# Substitutions in a nanobody designed against a HicB family antitoxin

## The starting design

The target was a bacterial HicB family antitoxin from a type II toxin-antitoxin system, possibly a single domain of it.

Target sequence: MKVTSYFEGTYPNITRWLTHGWIEIGEDEYSESFIRALDEGGMVWEGESSYKTIDQALQDLEAGLEAIIEDFGI

The binder was a nanobody of 125 residues.

Starting sequence: EVQLVESGGGLVQPGGSLRLSCAASGVTSSFYTVGWFRQAPGKGREFVATHQVYGDSTRTNYADSVKGRFTISRDNAGNSVYLQMNSLRAEDTAVYYCLFRTWKRGSGGIVDYYWGQGTQVTVSS

Modelled complex:
């Protein structure tokens, strides 16, 4: 199986979101967030400005995507 | 409350032109995206064009299939967005949806997003 087997098990909402859009991590000129979810229509979710670890950022995004995936029918 | 009203759809011959309009009301943020997606029968909703406003900065993106033929614009008051569609083809036939997303800088979480009800564009001989 692909590398995404482990990631898919740990971050199923992020994995599903990536079939529709993408994520950005790091500095952004227009958002104070460290991590964001986007599709071709722009940003749909933004995180906090900083996190102690990358795993905490991904966990926050994972939780935030649950409602978005349901609303978008992904 | 944001409300979106599309207009300008219709039946047109291949090679023709149409101009779609989306009137937005209730917009108060300096951070927003307006744009157009379309959906042909039996297909998913497809990106067409966006105009992103980030304070004083703007960014415009087009799907590869429409570049050079379609132009997104807005009036200076920012209450309406337009899609000028030239050199129309049969494959452009779809319901075109106006999109609006907005957020408050630094608020975090899910952005506010809205769709219009759609306007039909049919390109046929």
């Amino acid at each position: 199986m692909k590398v995404t087997s482990y990631f898919e098990g740990t971050y199923p909402n992020i994995t599903r979101w990536l079939t529709h859009g993408w994520i950005e991590i790091g500095e952004d000129e227009y958002s104070e967030s460290f991590i964001r979810a986007l599709d071709e229509g722009g940003m749909v979710w933004e995180g906090e400005s900083s996190y102690k670890t990358i795993d905490q950022a991904l966990q926050d995004l994972e939780a935030g995507l649950e409602a978005i995936i349901e609303d978008f029918g992904i | 409350e944001v409300q979106l009203v599309e207009s300008g759809g219709g039946l047109v011959q291949p090679g023709g032109s149409l101009r779609l309009s989306c009137a937005a009301s209730g917009v108060t943020s300096s951070f927003y995206t307006v744009g157009w997606f379309r959906q042909a029968p039996g297909k998913g909703r497809e990106f067409v064009a966006t105009h992103q406003v980030y304070g004083d900065s703007t960014r415009t993106n087009y799907a590869d299939s429409v570049k050079g033929r379609f132009t997104i614009s807005r009036d200076n008051a920012g209450n309406s967005v337009y899609l000028q569609m030239n050199s129309l083809r049969a494959e452009d036939t779809a319901v075109y949806y106006c999109l609006f997303r907005t957020w408050k800088r630094g608020s975090g979480g899910i952005v506010d997003y809205y769709w219009g009800q759609g306007t039909q564009v049919t390109v046929s001989s």

All structures were computed, and every verdict on binding was a prediction drawn from a modelled interface rather than a measurement. Residues are numbered sequentially along each chain, not by an antibody scheme.

The binder's CDR3 loop made most of the starting contacts. Its Arg101 formed a salt bridge with target Asp39, while its Trp103 rested on Met43 and its Arg105 paired with Glu32. Further along, binder Gly108, Gly109 and Val111 hydrogen bonded to the target strand spanning Val44 to Glu46, and binder Ile110 and Tyr113 reached helical Ile68, Asp71 and Phe72. In CDR2, Tyr54 and Ser57 lay against target Tyr30, while framework Phe37 and Phe47 met target Gly41 and Glu40.

A script chose the substitutions. Each variant was built from and compared with the reference, the best design up to that point.

## Variant 1: serine 57 to isoleucine, arginine 101 to leucine, serine 107 to asparagine

Given these substitutions, the binder was predicted to bind far worse. Binder Ser57 had rested on target Tyr30, and Ser107 had grazed Glu46. Arg101 had paired with target Asp39, hydrogen bonded to the Gly41 and Gly42 backbone, and leaned on Gly41 and Val44. The variant had no reliable pose. Leucine's lack of polar groups was a plausible cause, though not isolated here.

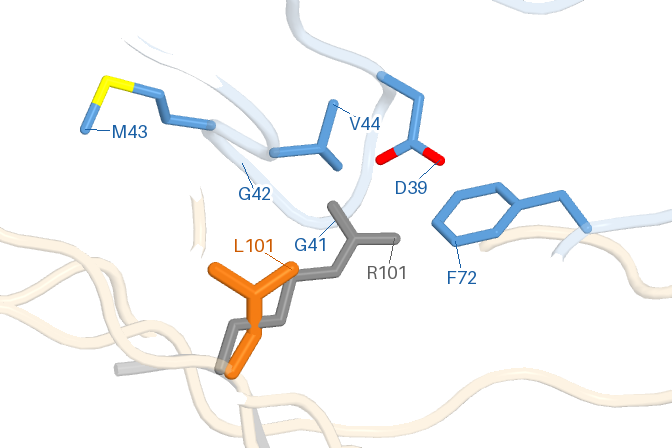
Arginine 101 to leucine near target Asp39, Gly41 and Gly42, overlaid on the earlier pose, with the old side chain gray, the new one orange and target residues blue. In every panel, a dashed line is a polar contact in that particular model; the text follows the consensus of the predictions, so the two can differ.

## Variant 2: arginine 101 to phenylalanine

With phenylalanine at 101, binding was expected to fall steeply relative to the reference. Again no dependable pose emerged, so this position alone could undo the modelled complex. An aromatic ring offers bulk, but presumably could not replace a charged group that engaged both target Asp39 and the neighbouring backbone.

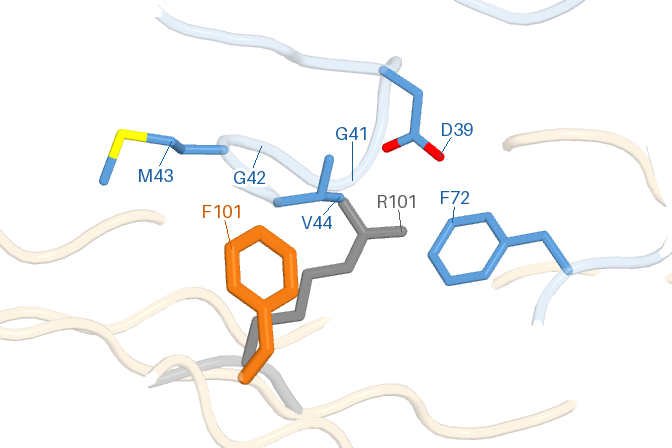
Arginine 101 to phenylalanine, overlaid on the earlier pose beside target Asp39, Gly41 and Gly42.

## Variant 3: glutamine 52 to glutamate, glycine 108 to serine, isoleucine 110 to proline

Together these rendered the binder more potent in the prediction, and the variant became the reference. Binder Gln52 in CDR2 had brushed target Gly42. In CDR3, Gly108 had hydrogen bonded to target Glu46 and Ile110 had lain against Ile68. None of the replacements held a consistent contact, so their contacts did not explain the gain. Serine and proline may have restricted the loop usefully, but no substitution could be credited individually.

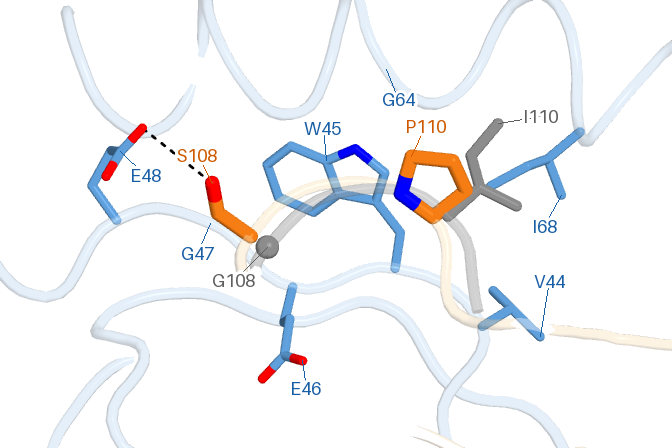
Isoleucine 110 to proline and glycine 108 to serine, with target Val44 to Glu48, Gly64 and Ile68.

## Variant 4: arginine 101 to threonine

Under this substitution, the modelled interface became much weaker, and the binder could not be placed with confidence. Threonine is polar, but it is uncharged and was probably too short to span target Asp39, Gly41 and Gly42 as arginine had.

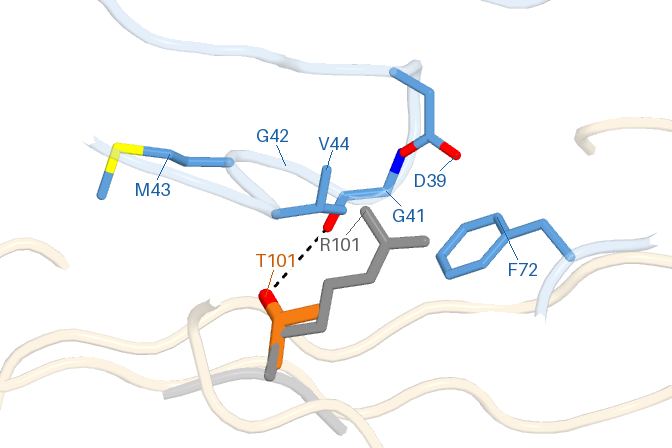
Arginine 101 to threonine, with target Asp39, Gly41 and Gly42.

## Variant 5: tryptophan 103 to asparagine

Once asparagine occupied 103, the binder was predicted to hold the target far more loosely. Its tryptophan had covered target Met43, and without it no trustworthy pose remained. A small amide was likely a poor substitute for a broad ring against methionine's nonpolar side chain.

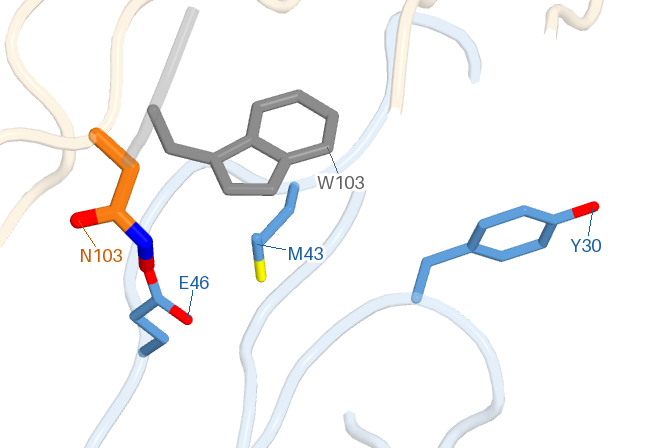
Tryptophan 103 to asparagine, with target Tyr30, Met43 and Glu46.

## Variant 6: threonine 33 to serine, serine 57 to glycine, proline 110 to valine

These substitutions appeared to leave predicted affinity lower. Binder Ser33 in CDR1 hydrogen bonded to target Gly41, which threonine had only grazed. Val110 reached target Ile68, where proline had made no lasting contact, and Gly57 gave up a faint touch on Tyr30. The pose shifted, adding bonds from binder Tyr32 and Thr50 but separating Phe37 from target Gly41 and breaking Arg101's bond to it. The new contacts apparently did not compensate.

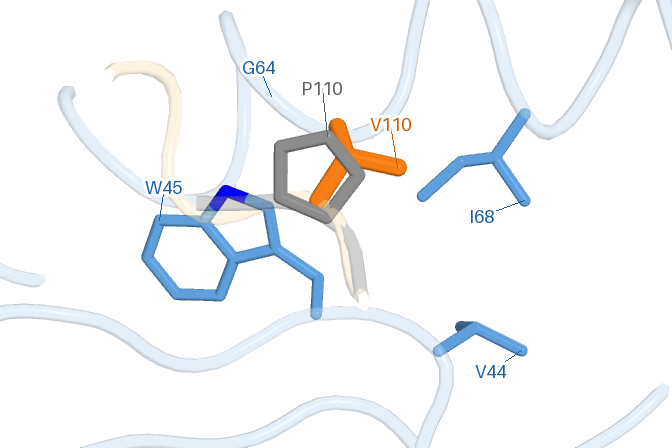
Proline 110 to valine, with target Val44, Trp45, Gly64 and Ile68.

## Variant 7: glycine 109 to lysine

Given lysine at this CDR3 position, the binder was expected to bind much worse. Gly109 had no stable target contact in the reference, and lysine merely skimmed target Glu46. The contacts left the drop unexplained, although the loop may have needed glycine's backbone freedom.

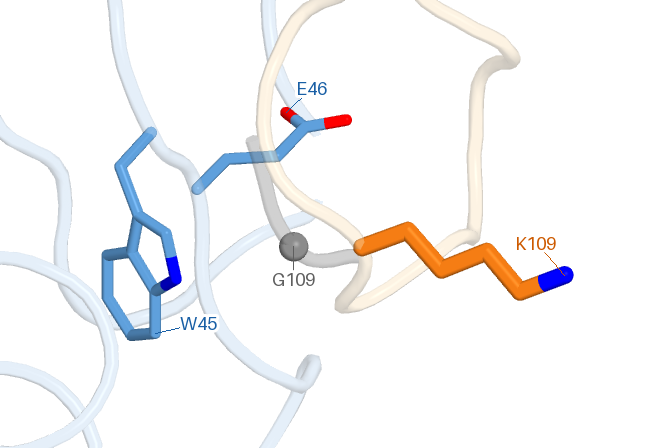
Glycine 109 to lysine, with target Trp45 and Glu46.

## Variant 8: threonine 50 to aspartate, serine 57 to threonine, arginine 101 to isoleucine

With this combination, predicted binding decreased sharply. In CDR2, Thr50 had lightly touched target Glu40 and Gly41, and Ser57 had brushed Tyr30. No reliable pose was found, as with every earlier replacement of binder Arg101. Losing its salt bridge and backbone bonds could have sufficed, though aspartate near target Glu40 may have added repulsion.

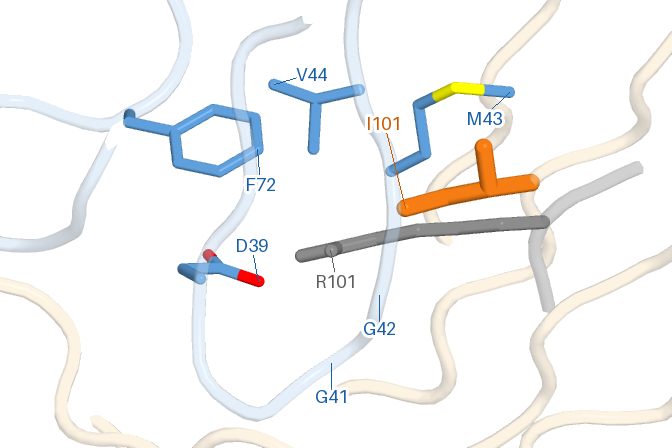
Arginine 101 to isoleucine, with target Asp39, Gly41 and Gly42.

## Variant 9: glycine 106 to histidine

Histidine at 106 made the binder more potent in the model, and this variant became the reference. Glycine at this CDR3 position had held no regular contact. His106 paired its backbone with target Glu46, hydrogen bonded to the Gly47 backbone and lay against Gly47 and Glu48. Its polar ring seemed well suited to this exposed end of the strand. Elsewhere, binder Thr50 settled on target Gly41, and binder Glu52 gained packing and a hydrogen bond with Tyr30.

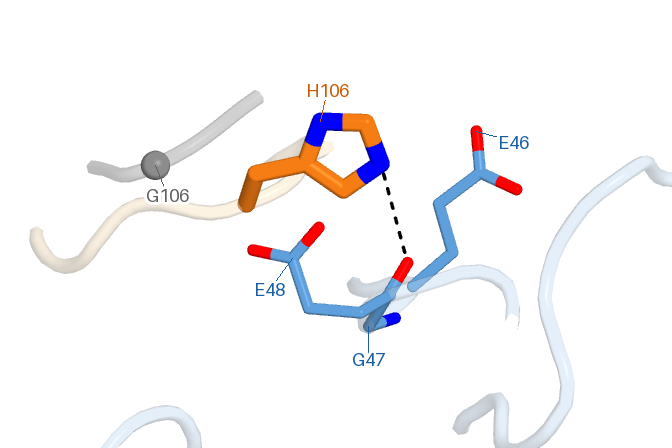
Glycine 106 to histidine beside target Glu46, Gly47 and Glu48, with the old binder overlaid on the new pose.

## Variant 10: lysine 104 to tyrosine

Under this CDR3 substitution, the computed interface became weaker. Tyrosine kept lysine's backbone bonds to target Val44 and Glu46 and its packing on Trp45, and also reached Ile68. However, binder Trp103, Pro110 and Val111 lost contact with target Trp45, Asp71 and Ile68, respectively. The ring may have crowded its neighbours away.

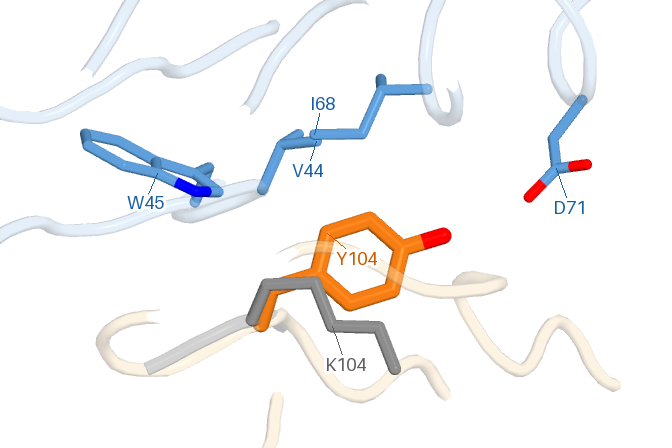
Lysine 104 to tyrosine, with target Val44, Trp45, Ile68 and Asp71.

## Variant 11: tyrosine 113 to arginine

Once arginine occupied 113, the binder was predicted to bind more tightly, and the substitution was carried forward. In the reference, this CDR3 tyrosine had only packed against target Phe72. Arginine kept that contact and added a salt bridge to Asp71 and a hydrogen bond to its backbone. A long chain with a positive tip plausibly suited adjacent aromatic and acidic residues. Binder Val111 also gained a bond to target Asp71 while leaving Val44.

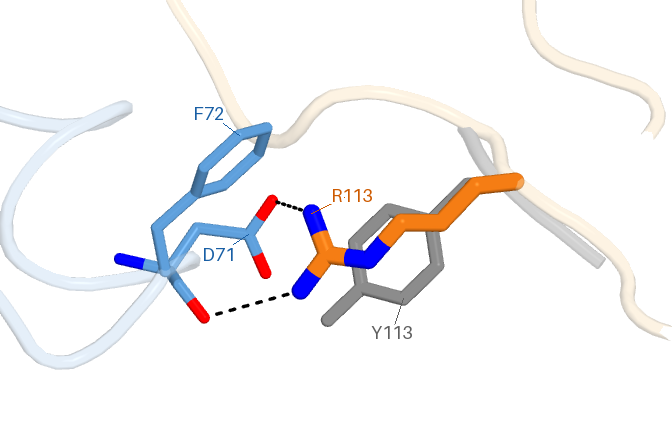
Tyrosine 113 to arginine, with target Asp71 and Phe72.

## Variant 12: threonine 33 to alanine

Alanine at 33 left predicted affinity far lower. Binder Thr33 had only brushed target Gly41 and Gly42, and alanine still brushed Gly41. Yet the pose moved, and binder Glu52 lost its hold on target Tyr30 and the Met43 backbone, while His106 and Ser108 found new contacts. Threonine may have helped position the binder despite touching so little.

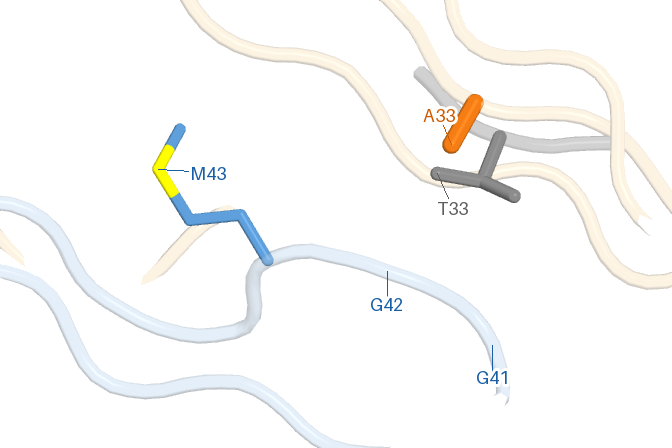
Threonine 33 to alanine, with target Gly41, Gly42 and Met43.

## Variant 13: tyrosine 54 to methionine, tryptophan 103 to alanine, serine 108 to valine

Given these substitutions, the binder was expected to bind far worse. Its Tyr54 had covered target Tyr30 to Glu32, Met43 and Glu46, hydrogen bonding to both glutamates, whereas methionine kept only Tyr30. Ala103 still met target Met43 and Val44 but lost tryptophan's reach to Trp45 and Glu46. Val108, like serine, hardly touched the target helix. Binder Glu52 also left Tyr30. The missing aromatic rings were the likeliest cause, though their shares could not be separated.

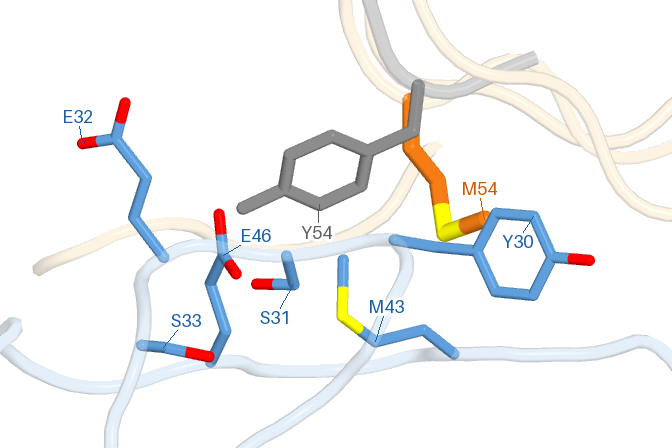
Tyrosine 54 to methionine, with target Tyr30 to Ser33, Met43 and Glu46.

## Variant 14: serine 57 to proline

With proline at 57, binding was predicted to decrease. It lay against target Tyr30 as serine had, but binder Glu52 lost that tyrosine and binder Tyr54 lost its bond to the Glu32 backbone. Proline's rigid backbone may have distorted CDR2, outweighing new contacts from binder Arg101 and Ser108.

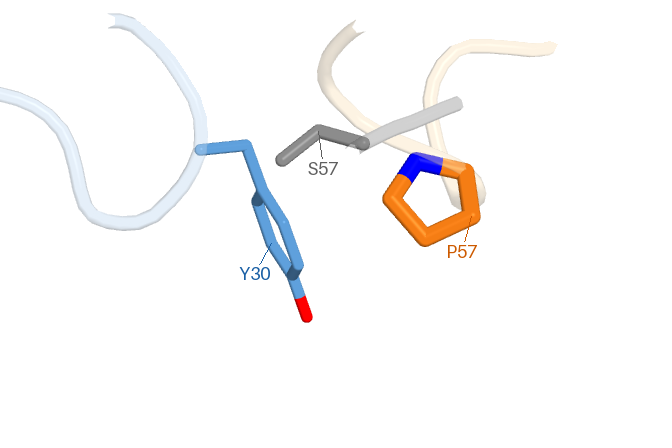
Serine 57 to proline beside target Tyr30, with the old binder overlaid on the new pose.

## Variant 15: valine 53 to proline, leucine 99 to tyrosine, arginine 113 to tryptophan

This combination rendered the binder less potent in the prediction. Binder Pro53 lost valine's faint touch on target Tyr30, while Tyr99 in CDR3 gained packing and a hydrogen bond at Gly41, where leucine had no persistent contact. Trp113 surrendered arginine's bonds to target Asp71 and only grazed Phe72. That loss fitted the earlier preference for arginine over tyrosine, but was not isolated.

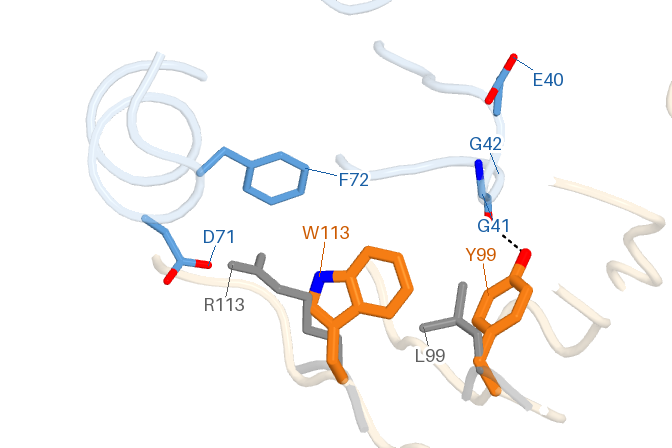
Arginine 113 to tryptophan and leucine 99 to tyrosine, with target Glu40 to Gly42, Asp71 and Phe72.

## Variant 16: threonine 33 to asparagine

Under this substitution, the modelled interface became far weaker. Asparagine turned threonine's light touch into a hydrogen bond with the backbone of target Gly41, but the pose shifted. Binder Glu52 again lost target Tyr30 and Met43, while Ser108 and Gly109 engaged the Glu46 to Glu48 stretch. Serine, alanine and asparagine had all accompanied a shift, suggesting that threonine's branched shape mattered.

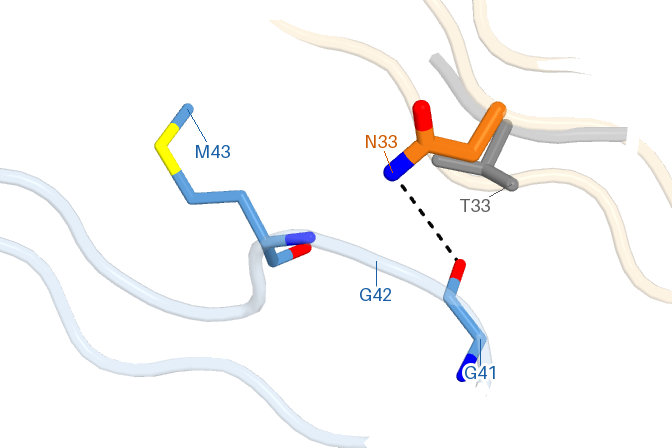
Threonine 33 to asparagine, with target Gly41, Gly42 and Met43.

## Variant 17: valine 53 to isoleucine

With isoleucine at 53, the binder was predicted to bind about as before, and the reference was kept. Both side chains only skimmed target Tyr30, so the extra carbon apparently had little to act on. Nearby, binder Thr33 replaced Thr50 against target Gly41, and Glu52 gained a backbone bond to Tyr30.

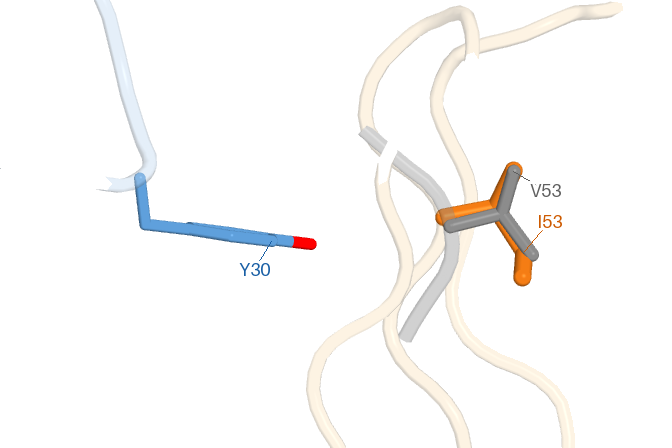
Valine 53 to isoleucine, with target Tyr30.

## Variant 18: arginine 59 to tyrosine

This CDR2 substitution seemed to leave computed affinity lower. The new ring rested on target Tyr30, as arginine had, but binder Glu52 and Tyr54 both lost contact with that residue. Arginine may have better accommodated, or helped organize, the binder side chains gathered there.

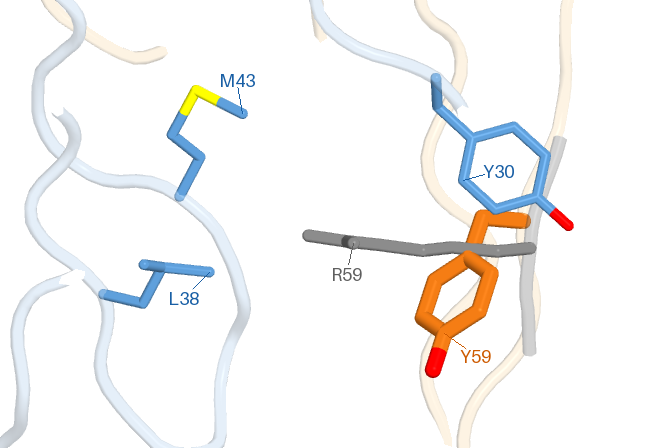
Arginine 59 to tyrosine, with target Tyr30, Leu38 and Met43.

## Variant 19: tryptophan 103 to asparagine

Given asparagine at 103, this time in the current reference, the binder was again predicted to bind far worse. Tryptophan had spanned target Met43 to Glu46 and hydrogen bonded to Glu46, whereas asparagine only brushed those two ends. Binder Glu52 and Tyr54 also lost bonds to target Tyr30 and Glu32, suggesting that the large ring supported CDR2 as well.

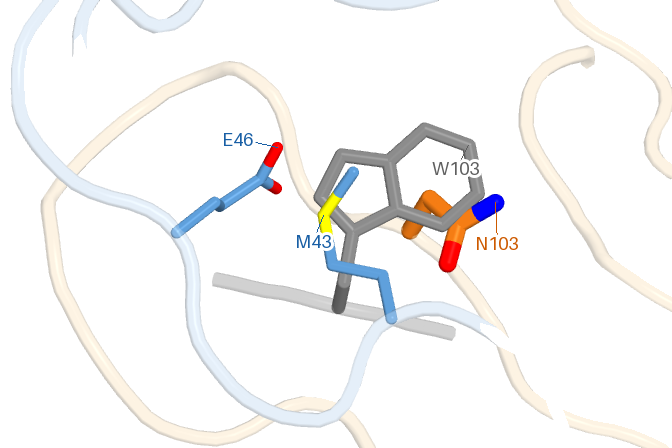
Tryptophan 103 to asparagine beside target Met43 and Glu46, with the old binder overlaid on the new pose.

## The resulting design

The best design overall was variant 11, with a confidently modelled interface and far better predicted binding than the start. It carried glutamine 52 to glutamate, glycine 106 to histidine, glycine 108 to serine, isoleucine 110 to proline and tyrosine 113 to arginine.

Final sequence: EVQLVESGGGLVQPGGSLRLSCAASGVTSSFYTVGWFRQAPGKGREFVATHEVYGDSTRTNYADSVKGRFTISRDNAGNSVYLQMNSLRAEDTAVYYCLFRTWKRHSSGPVDRYWGQGTQVTVSS

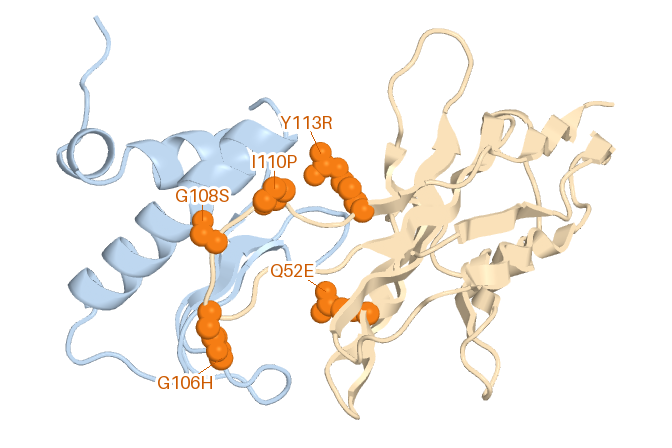
The final complex, with the target pale blue, the binder pale orange and the side chains that differ from the start as orange spheres.

## What this target wants from a binder

The predictions favored long, positive side chains facing the target's acidic residues: binder Arg101 at Asp39 and the adjoining glycine backbone, and Arg113 at Asp71 and Phe72. Binder Arg105 paired with Glu32 and Glu46, though it was never varied. Along the target strand, they favored a broad aromatic Trp103 over Met43 to Glu46, lysine over tyrosine at 104, and histidine at 106 beside Gly47 and Glu48.

Around target Tyr30, the favored arrangement comprised binder Glu52, Tyr54, Ser57 and Arg59, and the Glu52 hydrogen bond disappeared in many variants predicted to be weaker. Position 53 tolerated isoleucine, while Glu52, Ser108 and Pro110 were supported only as a group.

The predictions argued against uncharged residues at 101, small ones at 103, proline at 57, and disturbing Thr33 or Gly109, however little those two touched the target. A new contact was generally not favored when it came with a shifted pose or cost neighbouring residues their own.